Reviewing a nanobody interface on the UPF0102 protein SAMN06297280_0147

The surface this nanobody covers is one face of a helix, together with a neighbouring strand and the C-terminal tail, on the UPF0102 protein SAMN06297280_0147 from Gammaproteobacteria. Nonpolar side chains lie there among arginines and glutamines. Every structure and every verdict on binding here comes from computation, and none from experiment.

Target sequence: MNSKGEYYEQLALDYLQQQGLSLVCRNFQCKAGEIDLIMRQGQQLVFIEVKYRASAAFGGALAAVTAAKQQKLLRAVRWYLQQHGGQSQPCRIDVLAIEGREPFHYNWLQNAFS

Starting nanobody: EVQLVESGGGVVQPGGSLRLSCAASGFTDEFYREAWYRQAAGIERELIASIILDVLINYVDSVKGRFTISRDNSENTMYLQMNSLRAEDTGLYYCARRWLIPNGPKYWGQGTLVTVSS

A model of the two together, with the target as the first chain:
Amino acid sequence: MNSKGEYYEQLALDYLQQQGLSLVCRNFQCKAGEIDLIMRQGQQLVFIEVKYRASAAFGGALAAVTAAKQQKLLRAVRWYLQQHGGQSQPCRIDVLAIEGREPFHYNWLQNAFS
Amino acid sequence: EVQLVESGGGVVQPGGSLRLSCAASGFTDEFYREAWYRQAAGIERELIASIILDVLINYVDSVKGRFTISRDNSENTMYLQMNSLRAEDTGLYYCARRWLIPNGPKYWGQGTLVTVSS
């Protein structure tokens, strides 16, 4: 984890907390992969992939996440759920792209795998 | 050749139950979004439930609490348990798979008919 990644993850956390989400865990790592942010919106557990881009994402936020990264993220989510409250709890995966420079644009794709 | 085959449709009274199956064959990858759609007469096909890796499950509001999507990885089969059926649930039910990359192919079954009537 480099210091630029930590900076953008903090920006993402601040933004999402302003939107009403509460933090559960950051930088979750397991054998299957990693999850940048785990938060909660009401009863729903929200797994968040954070991306920084100097310019607006082409093809939407999910298109910016490669197939290999999508698979690792899904495996990490499965691993987390097996260890933290079971697999049947309401959850979703979001992608948050932070774009440009200050003042940053936040492109928040909720429920990216729906 | 890849193939999705639905079964389990039939005629049932309001309040009754049915279990639909979607048997998959010929698929070589395990990272698909699997889904159930339904089509009532004169209406566009609508998504009603989806599942990814047996953990990410979504339902439309009209079926929440009544329908349950699940899968059996050993049988490569997806299920839709439909309880408390209503007349408006009548329609042709399709299973579908979509690869999880942008512009990935989407595959459909032929459909199985569900009729809810007294």

Residues are numbered sequentially along each chain, not by an antibody scheme. At the start, the binder's CDR2 loop supplies most of the contact, with smaller contributions from CDR1 and CDR3. Each mutant is made from and compared with the parent sequence, meaning the best design up to that point.

The first mutant, R33Y, replaces a CDR1 arginine that rests against Ser114, the target's last residue. By the model, it is less likely to bind than the parent sequence, and it cannot be placed reliably on the target. A rigid aromatic ring may be a poor substitute for a flexible, positively charged side chain beside the end of the target chain.

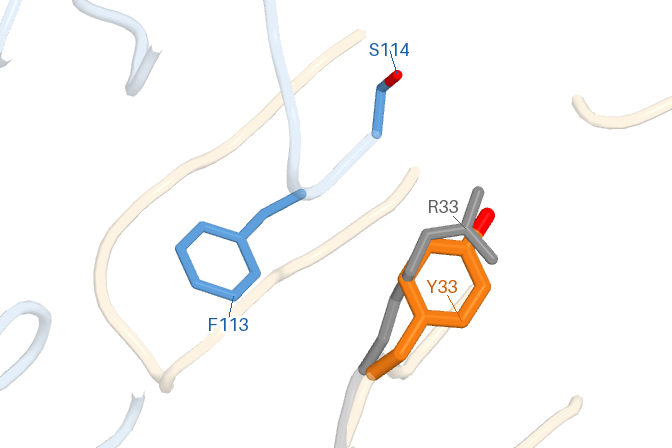
R33Y laid onto the parent's pose near target Phe113 and Ser114, with the old side chain gray, the new one orange and target residues blue. The close-ups each come from a single predicted structure, whose polar contacts are dashed; the text counts only contacts that most of the models share.

R33S puts a small polar residue in place of the same arginine beside target Ser114. This mutant is also predicted to be less likely to bind, and its placement is uncertain. Since both a large and a small neutral replacement fall short, arginine's charge or reach may matter, and Arg33 stays.

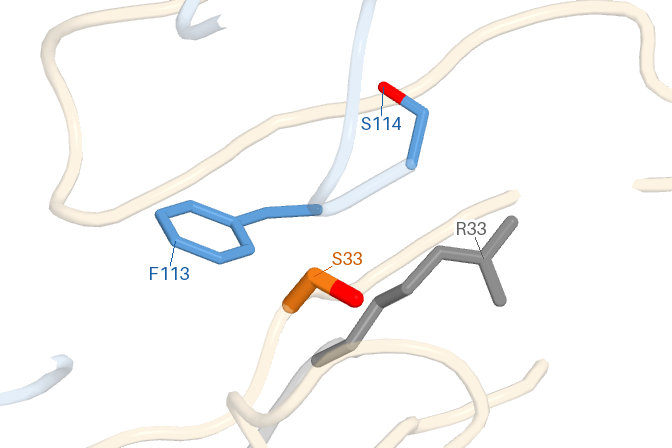
R33S beside target Phe113 and Ser114.

E30Y/L53Y introduces tyrosines at binder Glu30, which has no consistent target contact, and at Leu53 in CDR2, which lies against Leu74 and Arg78 of the target helix. The model rates the pair less likely to bind and finds no dependable arrangement for the complex. Tyrosine may crowd the helix at position 53, but either edit could be responsible.

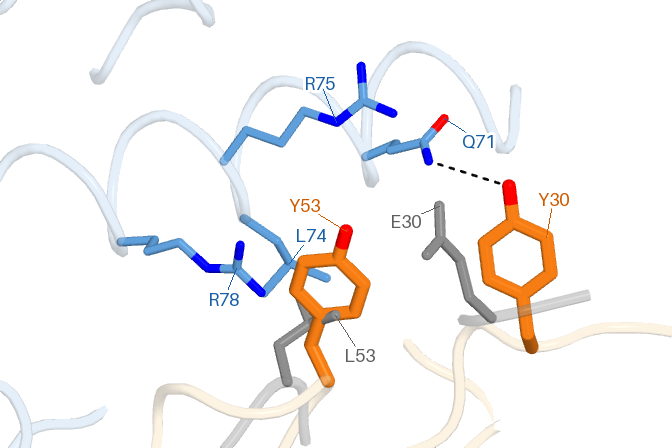
E30Y/L53Y with target Gln71, Leu74, Arg75 and Arg78.

L53D changes that leucine alone, putting an acid where it met target Leu74 and Arg78. Binding becomes less likely in the model, with no trustworthy pose to inspect. Aspartate could in principle pair with the arginine, but a charge beside the target's leucine, in place of nonpolar contact, probably costs more than it returns.

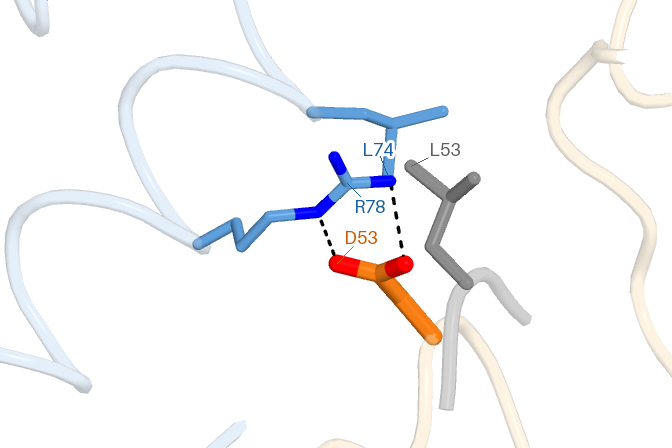
L53D facing target Leu74 and Arg78.

In CDR3, W99Y exchanges one aromatic residue for another where the tryptophan makes no lasting contact with the target. The predicted likelihood of binding is about the same. The tyrosine does not engage the target either, which probably explains the indifference, and the parent sequence is kept.

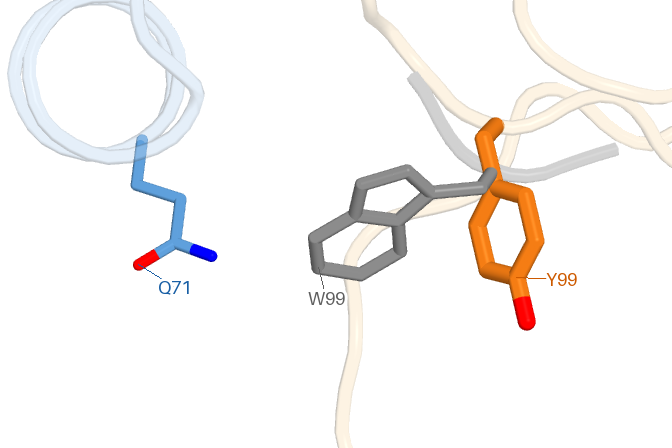
W99Y near target Gln71.

E30W/F31N alters adjacent CDR1 residues: the unengaged Glu30, and Phe31, whose ring lies along target Gln71 and Arg75. The mutant comes out less likely to bind, and the model cannot settle its position. Trading a broad ring for a short amide may remove useful cover from the helix, although the tryptophan's effect cannot be separated out.

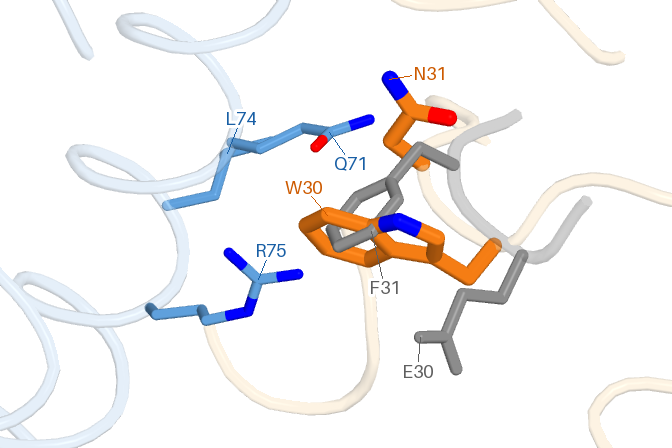
E30W/F31N with target Gln71, Leu74 and Arg75.

F31L/I52M keeps both positions nonpolar, replacing the ring on target Gln71 and Arg75 and a CDR2 isoleucine that touches target Leu74 and Phe113. By the model, it is about as likely to bind as the parent sequence. Binder Leu31 now meets target Leu74, while Met52 only grazes target Phe113. Elsewhere, binder Leu53 reaches target Val77, and binder Leu100 touches target Leu74 and forms a backbone hydrogen bond with target Gln71. Gains and losses seem to cancel, and neither edit is carried forward.

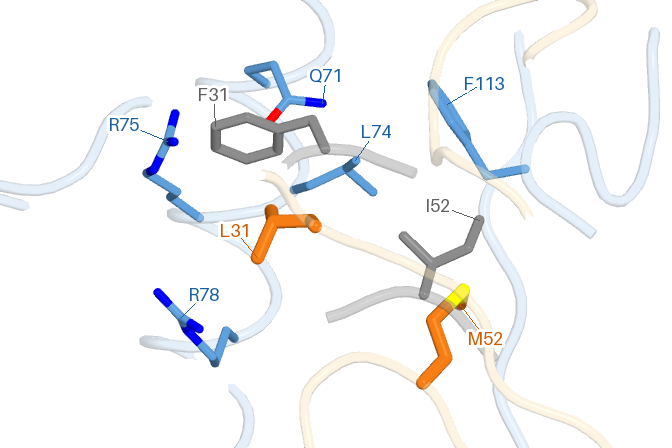
F31L/I52M among target Gln71, Leu74, Arg75, Arg78 and Phe113.

V55Y enlarges a CDR2 valine that sits against target Arg78, Leu81 and Gln87. The model finds this mutant far more likely to bind, and it becomes the parent sequence. Tyr55 keeps those neighbours, extends to target Val77 and Cys91, and hydrogen bonds to the backbone of target Leu74. The ring appears to fill space between helix and strand that valine cannot reach, with its hydroxyl as an anchor. Binder Glu30 also gains a salt bridge to target Arg75, and binder Asp54 a hydrogen bond to target Gln87, while binder Arg33 and Ile101 draw away from target Ser114 and Ala67, respectively.

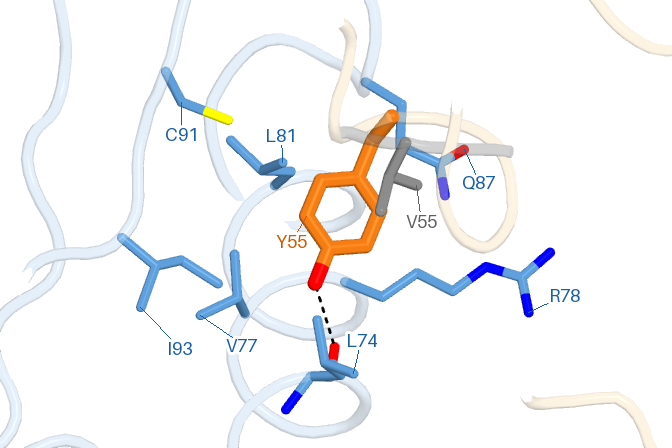
V55Y among target Leu74, Val77, Arg78, Leu81, Gln87 and Cys91.

G104R adds a long, charged side chain at a CDR3 glycine with no regular target partner. The modelled chance of binding is essentially unchanged, and the edit is not kept. Binder Ile101 regains its contact with target Ala67, but the arginine finds no partner of its own, suggesting that this position lies outside the interface.

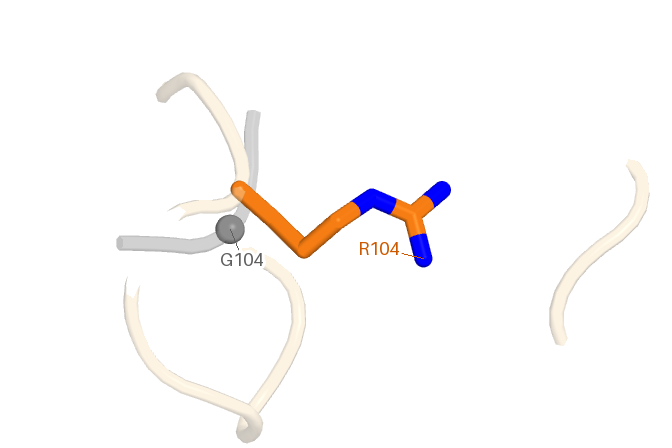
G104R, with no target residue close enough to be drawn.

L56M replaces a CDR2 leucine that now lies against Arg92 and Ile93 of the target's strand and Phe113 of its tail. The result is less likely to bind, by the model. Methionine touches target Cys91 and Ile93, and the nanobody shifts. Binder Ile52 leaves target Leu74, and binder Asp54 loses both its salt bridge to target Arg78 and its hydrogen bond to target Gln87. New contacts from binder Phe31, Arg33 and Leu53 apparently do not compensate.

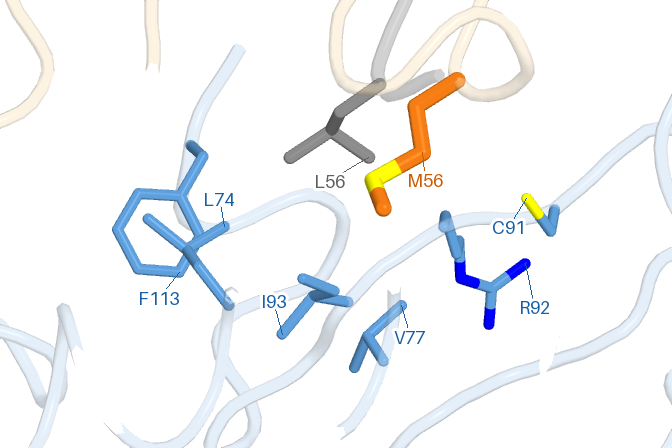
L56M with target Cys91, Arg92, Ile93 and Phe113.

F31P/D54Y replaces the binder ring that now covers target Gln71, Leu74 and Arg75, along with the aspartate bonded to target Arg78 and Gln87. The model judges it far less likely to bind and offers no reliable pose. Proline may distort CDR1 as well as removing the ring, and tyrosine cannot preserve the salt bridge, but each edit's share is unknown.

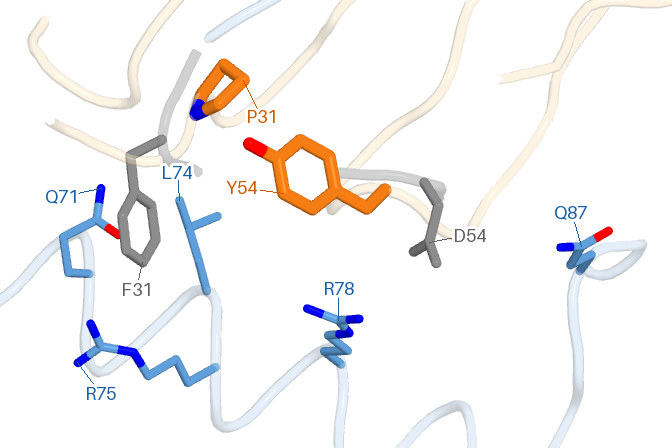
F31P/D54Y with target Gln71, Leu74, Arg75, Arg78 and Gln87.

L56I swaps the leucine on target Arg92, Ile93 and Phe113 for its isomer. Binding is predicted to be about as likely as before, so Leu56 stays. Like methionine, isoleucine meets target Cys91 and Ile93 in a shifted pose, with the same losses at binder Ile52 and Asp54. Those losses alone therefore cannot explain the methionine result. Here binder Glu30 gains a salt bridge to target Arg78, which may help make up the difference.

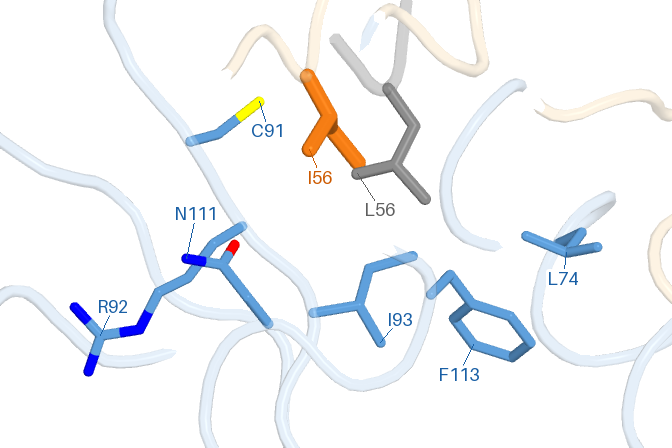
L56I with target Cys91, Arg92, Ile93 and Phe113.

N58F puts a nonpolar ring in place of a CDR2 asparagine that hydrogen bonds to target Asn111 and touches target Ser114. This leaves the nanobody less likely to bind in the model. Phenylalanine still touches both residues but cannot make the hydrogen bond, so this part of the tail seems to prefer a polar partner. Binder Leu53 also loses contact with target Leu74, and binder Asp54 its bond to target Gln87.

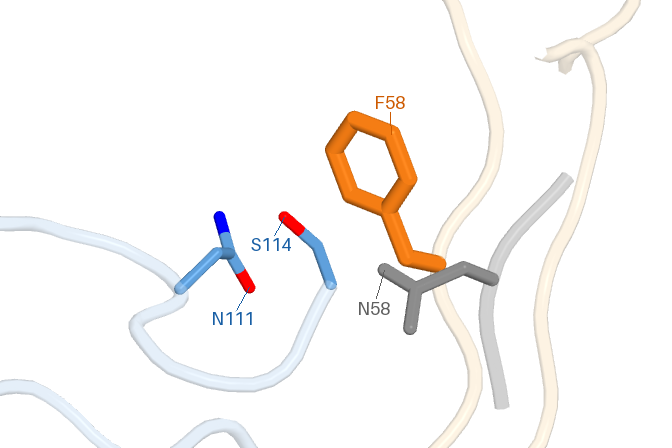
N58F beside target Asn111 and Ser114.

E30R reverses the charge of the binder glutamate paired with target Arg75. By the model, the mutant is far less likely to bind, and no convincing placement emerges. The likely cause is that an attraction gives way to repulsion beside an arginine-rich stretch of helix.

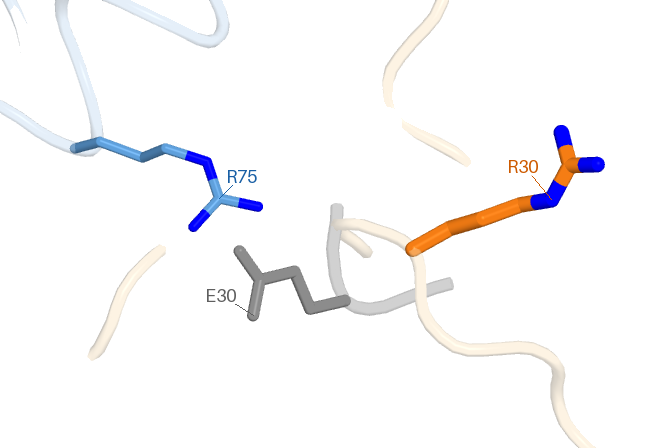
E30R laid onto the parent's pose, beside target Arg75.

I101V/P102G shortens a CDR3 isoleucine that only brushes target Ala67 and replaces the next residue, a proline with no stable target contact. Together the edits make the nanobody more likely to bind, by the model, and both enter the parent sequence. Val101 settles against target Ala67, Gly102 remains unengaged, and neighbouring binder Leu100 now lies against target Leu74 and Phe113. A smaller side chain and a freer backbone may let the loop sit closer, though neither edit can be credited alone.

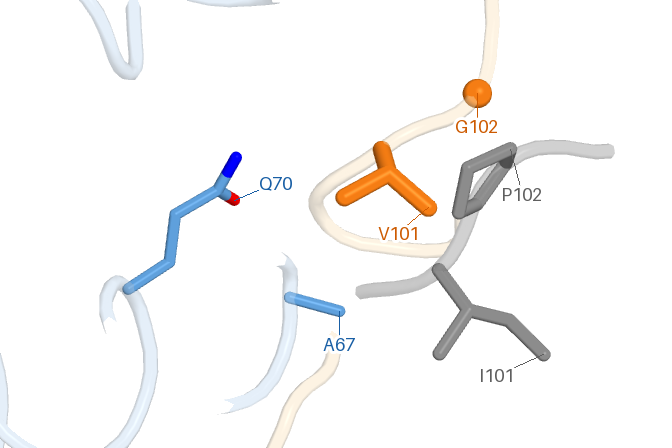
I101V/P102G near target Ala67 and Gln70.

F31L, this time by itself, replaces the ring spanning target Gln71, Leu74 and Arg75. The prediction is that this mutant is less likely to bind. Leucine touches the same residues, but binder Glu30 loses its salt bridge to target Arg75 and binder Leu100 leaves target Phe113. The ring may help hold the surrounding contacts in place in this parent sequence. The earlier neutral result with leucine came in a different background and alongside I52M.

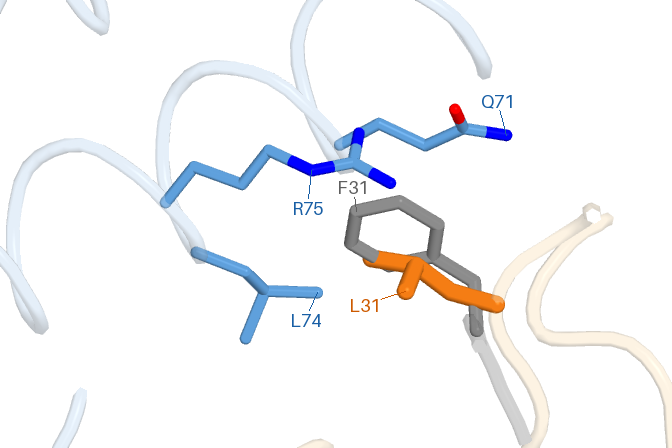
F31L against target Gln71, Leu74 and Arg75.

D54S/L100V trims the binder aspartate that hydrogen bonds to target Gln87 and the binder leucine resting on target Leu74 and Phe113. The model makes this mutant less likely to bind than the parent sequence. Ser54 has no persistent partner, while Val100 keeps the leucine's neighbours. Binder Phe31 and Val101 gain contacts along the helix, but target Leu74 loses its contacts with binder Ile52 and Leu53 and its hydrogen bond with binder Tyr55. A loosened CDR2 is a plausible cause, though either edit could bring it about.

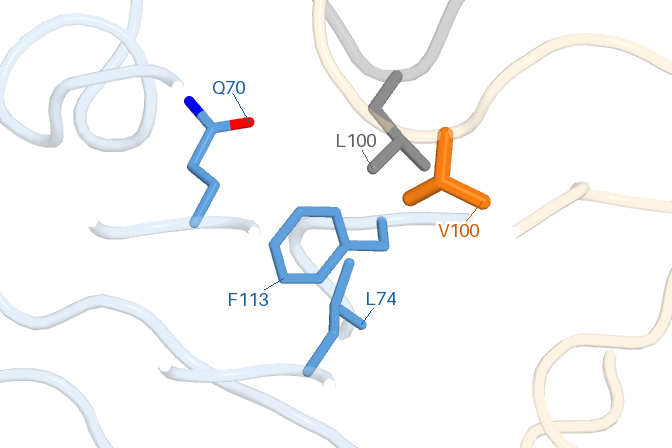
The L100V edit with target Gln70, Leu74 and Phe113.

The best design overall is V55Y/I101V/P102G. By the model it is far more likely to bind than the starting nanobody, although confidence in its predicted interface is only moderate.

Final sequence: EVQLVESGGGVVQPGGSLRLSCAASGFTDEFYREAWYRQAAGIERELIASIILDYLINYVDSVKGRFTISRDNSENTMYLQMNSLRAEDTGLYYCARRWLVGNGPKYWGQGTLVTVSS

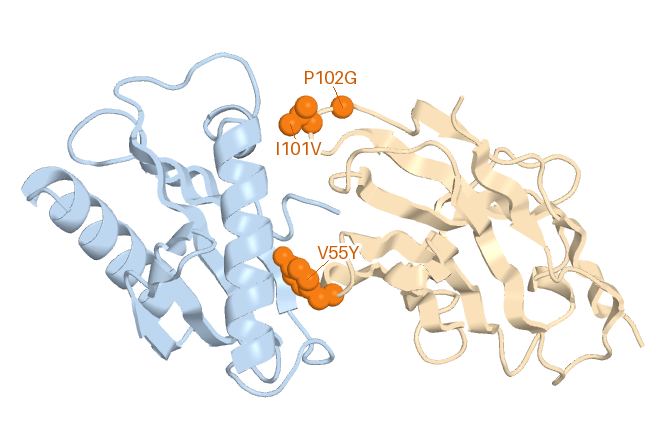
The whole final complex, with the target pale blue, the binder pale orange and the side chains changed by V55Y/I101V/P102G as orange spheres.

On this target, the predictions favor a binder that gathers nonpolar side chains around target Leu74 and Phe113 and matches the polar residues at the rim. The clearest preference is for tyrosine at binder position 55, reaching between helix and strand and bonding to the helix backbone. Binder Ile52, Leu53, Leu56 and Leu100 supply the surrounding aliphatic surface, with isoleucine tolerated at 56, and Phe31 lays an aromatic ring along the helix. In CDR3, Val101 and Gly102 are favored as a pair. At the rim, the favored binder has an acid at 30 for target Arg75, and hydrogen-bonding side chains at 54 and 58 for target Gln87 and Asn111, though the case for Asp54 rests on its contacts and on paired edits.

The predictions disfavor a positive charge at binder position 30, an acid at 53, methionine at 56, phenylalanine at 58 and, in the final background, leucine at 31. They also favor keeping binder Arg33, although its replacements are tested only in the starting design and it is not part of the final interface. The edits tried at binder positions 99 and 104, which do not engage the target, make little predicted difference.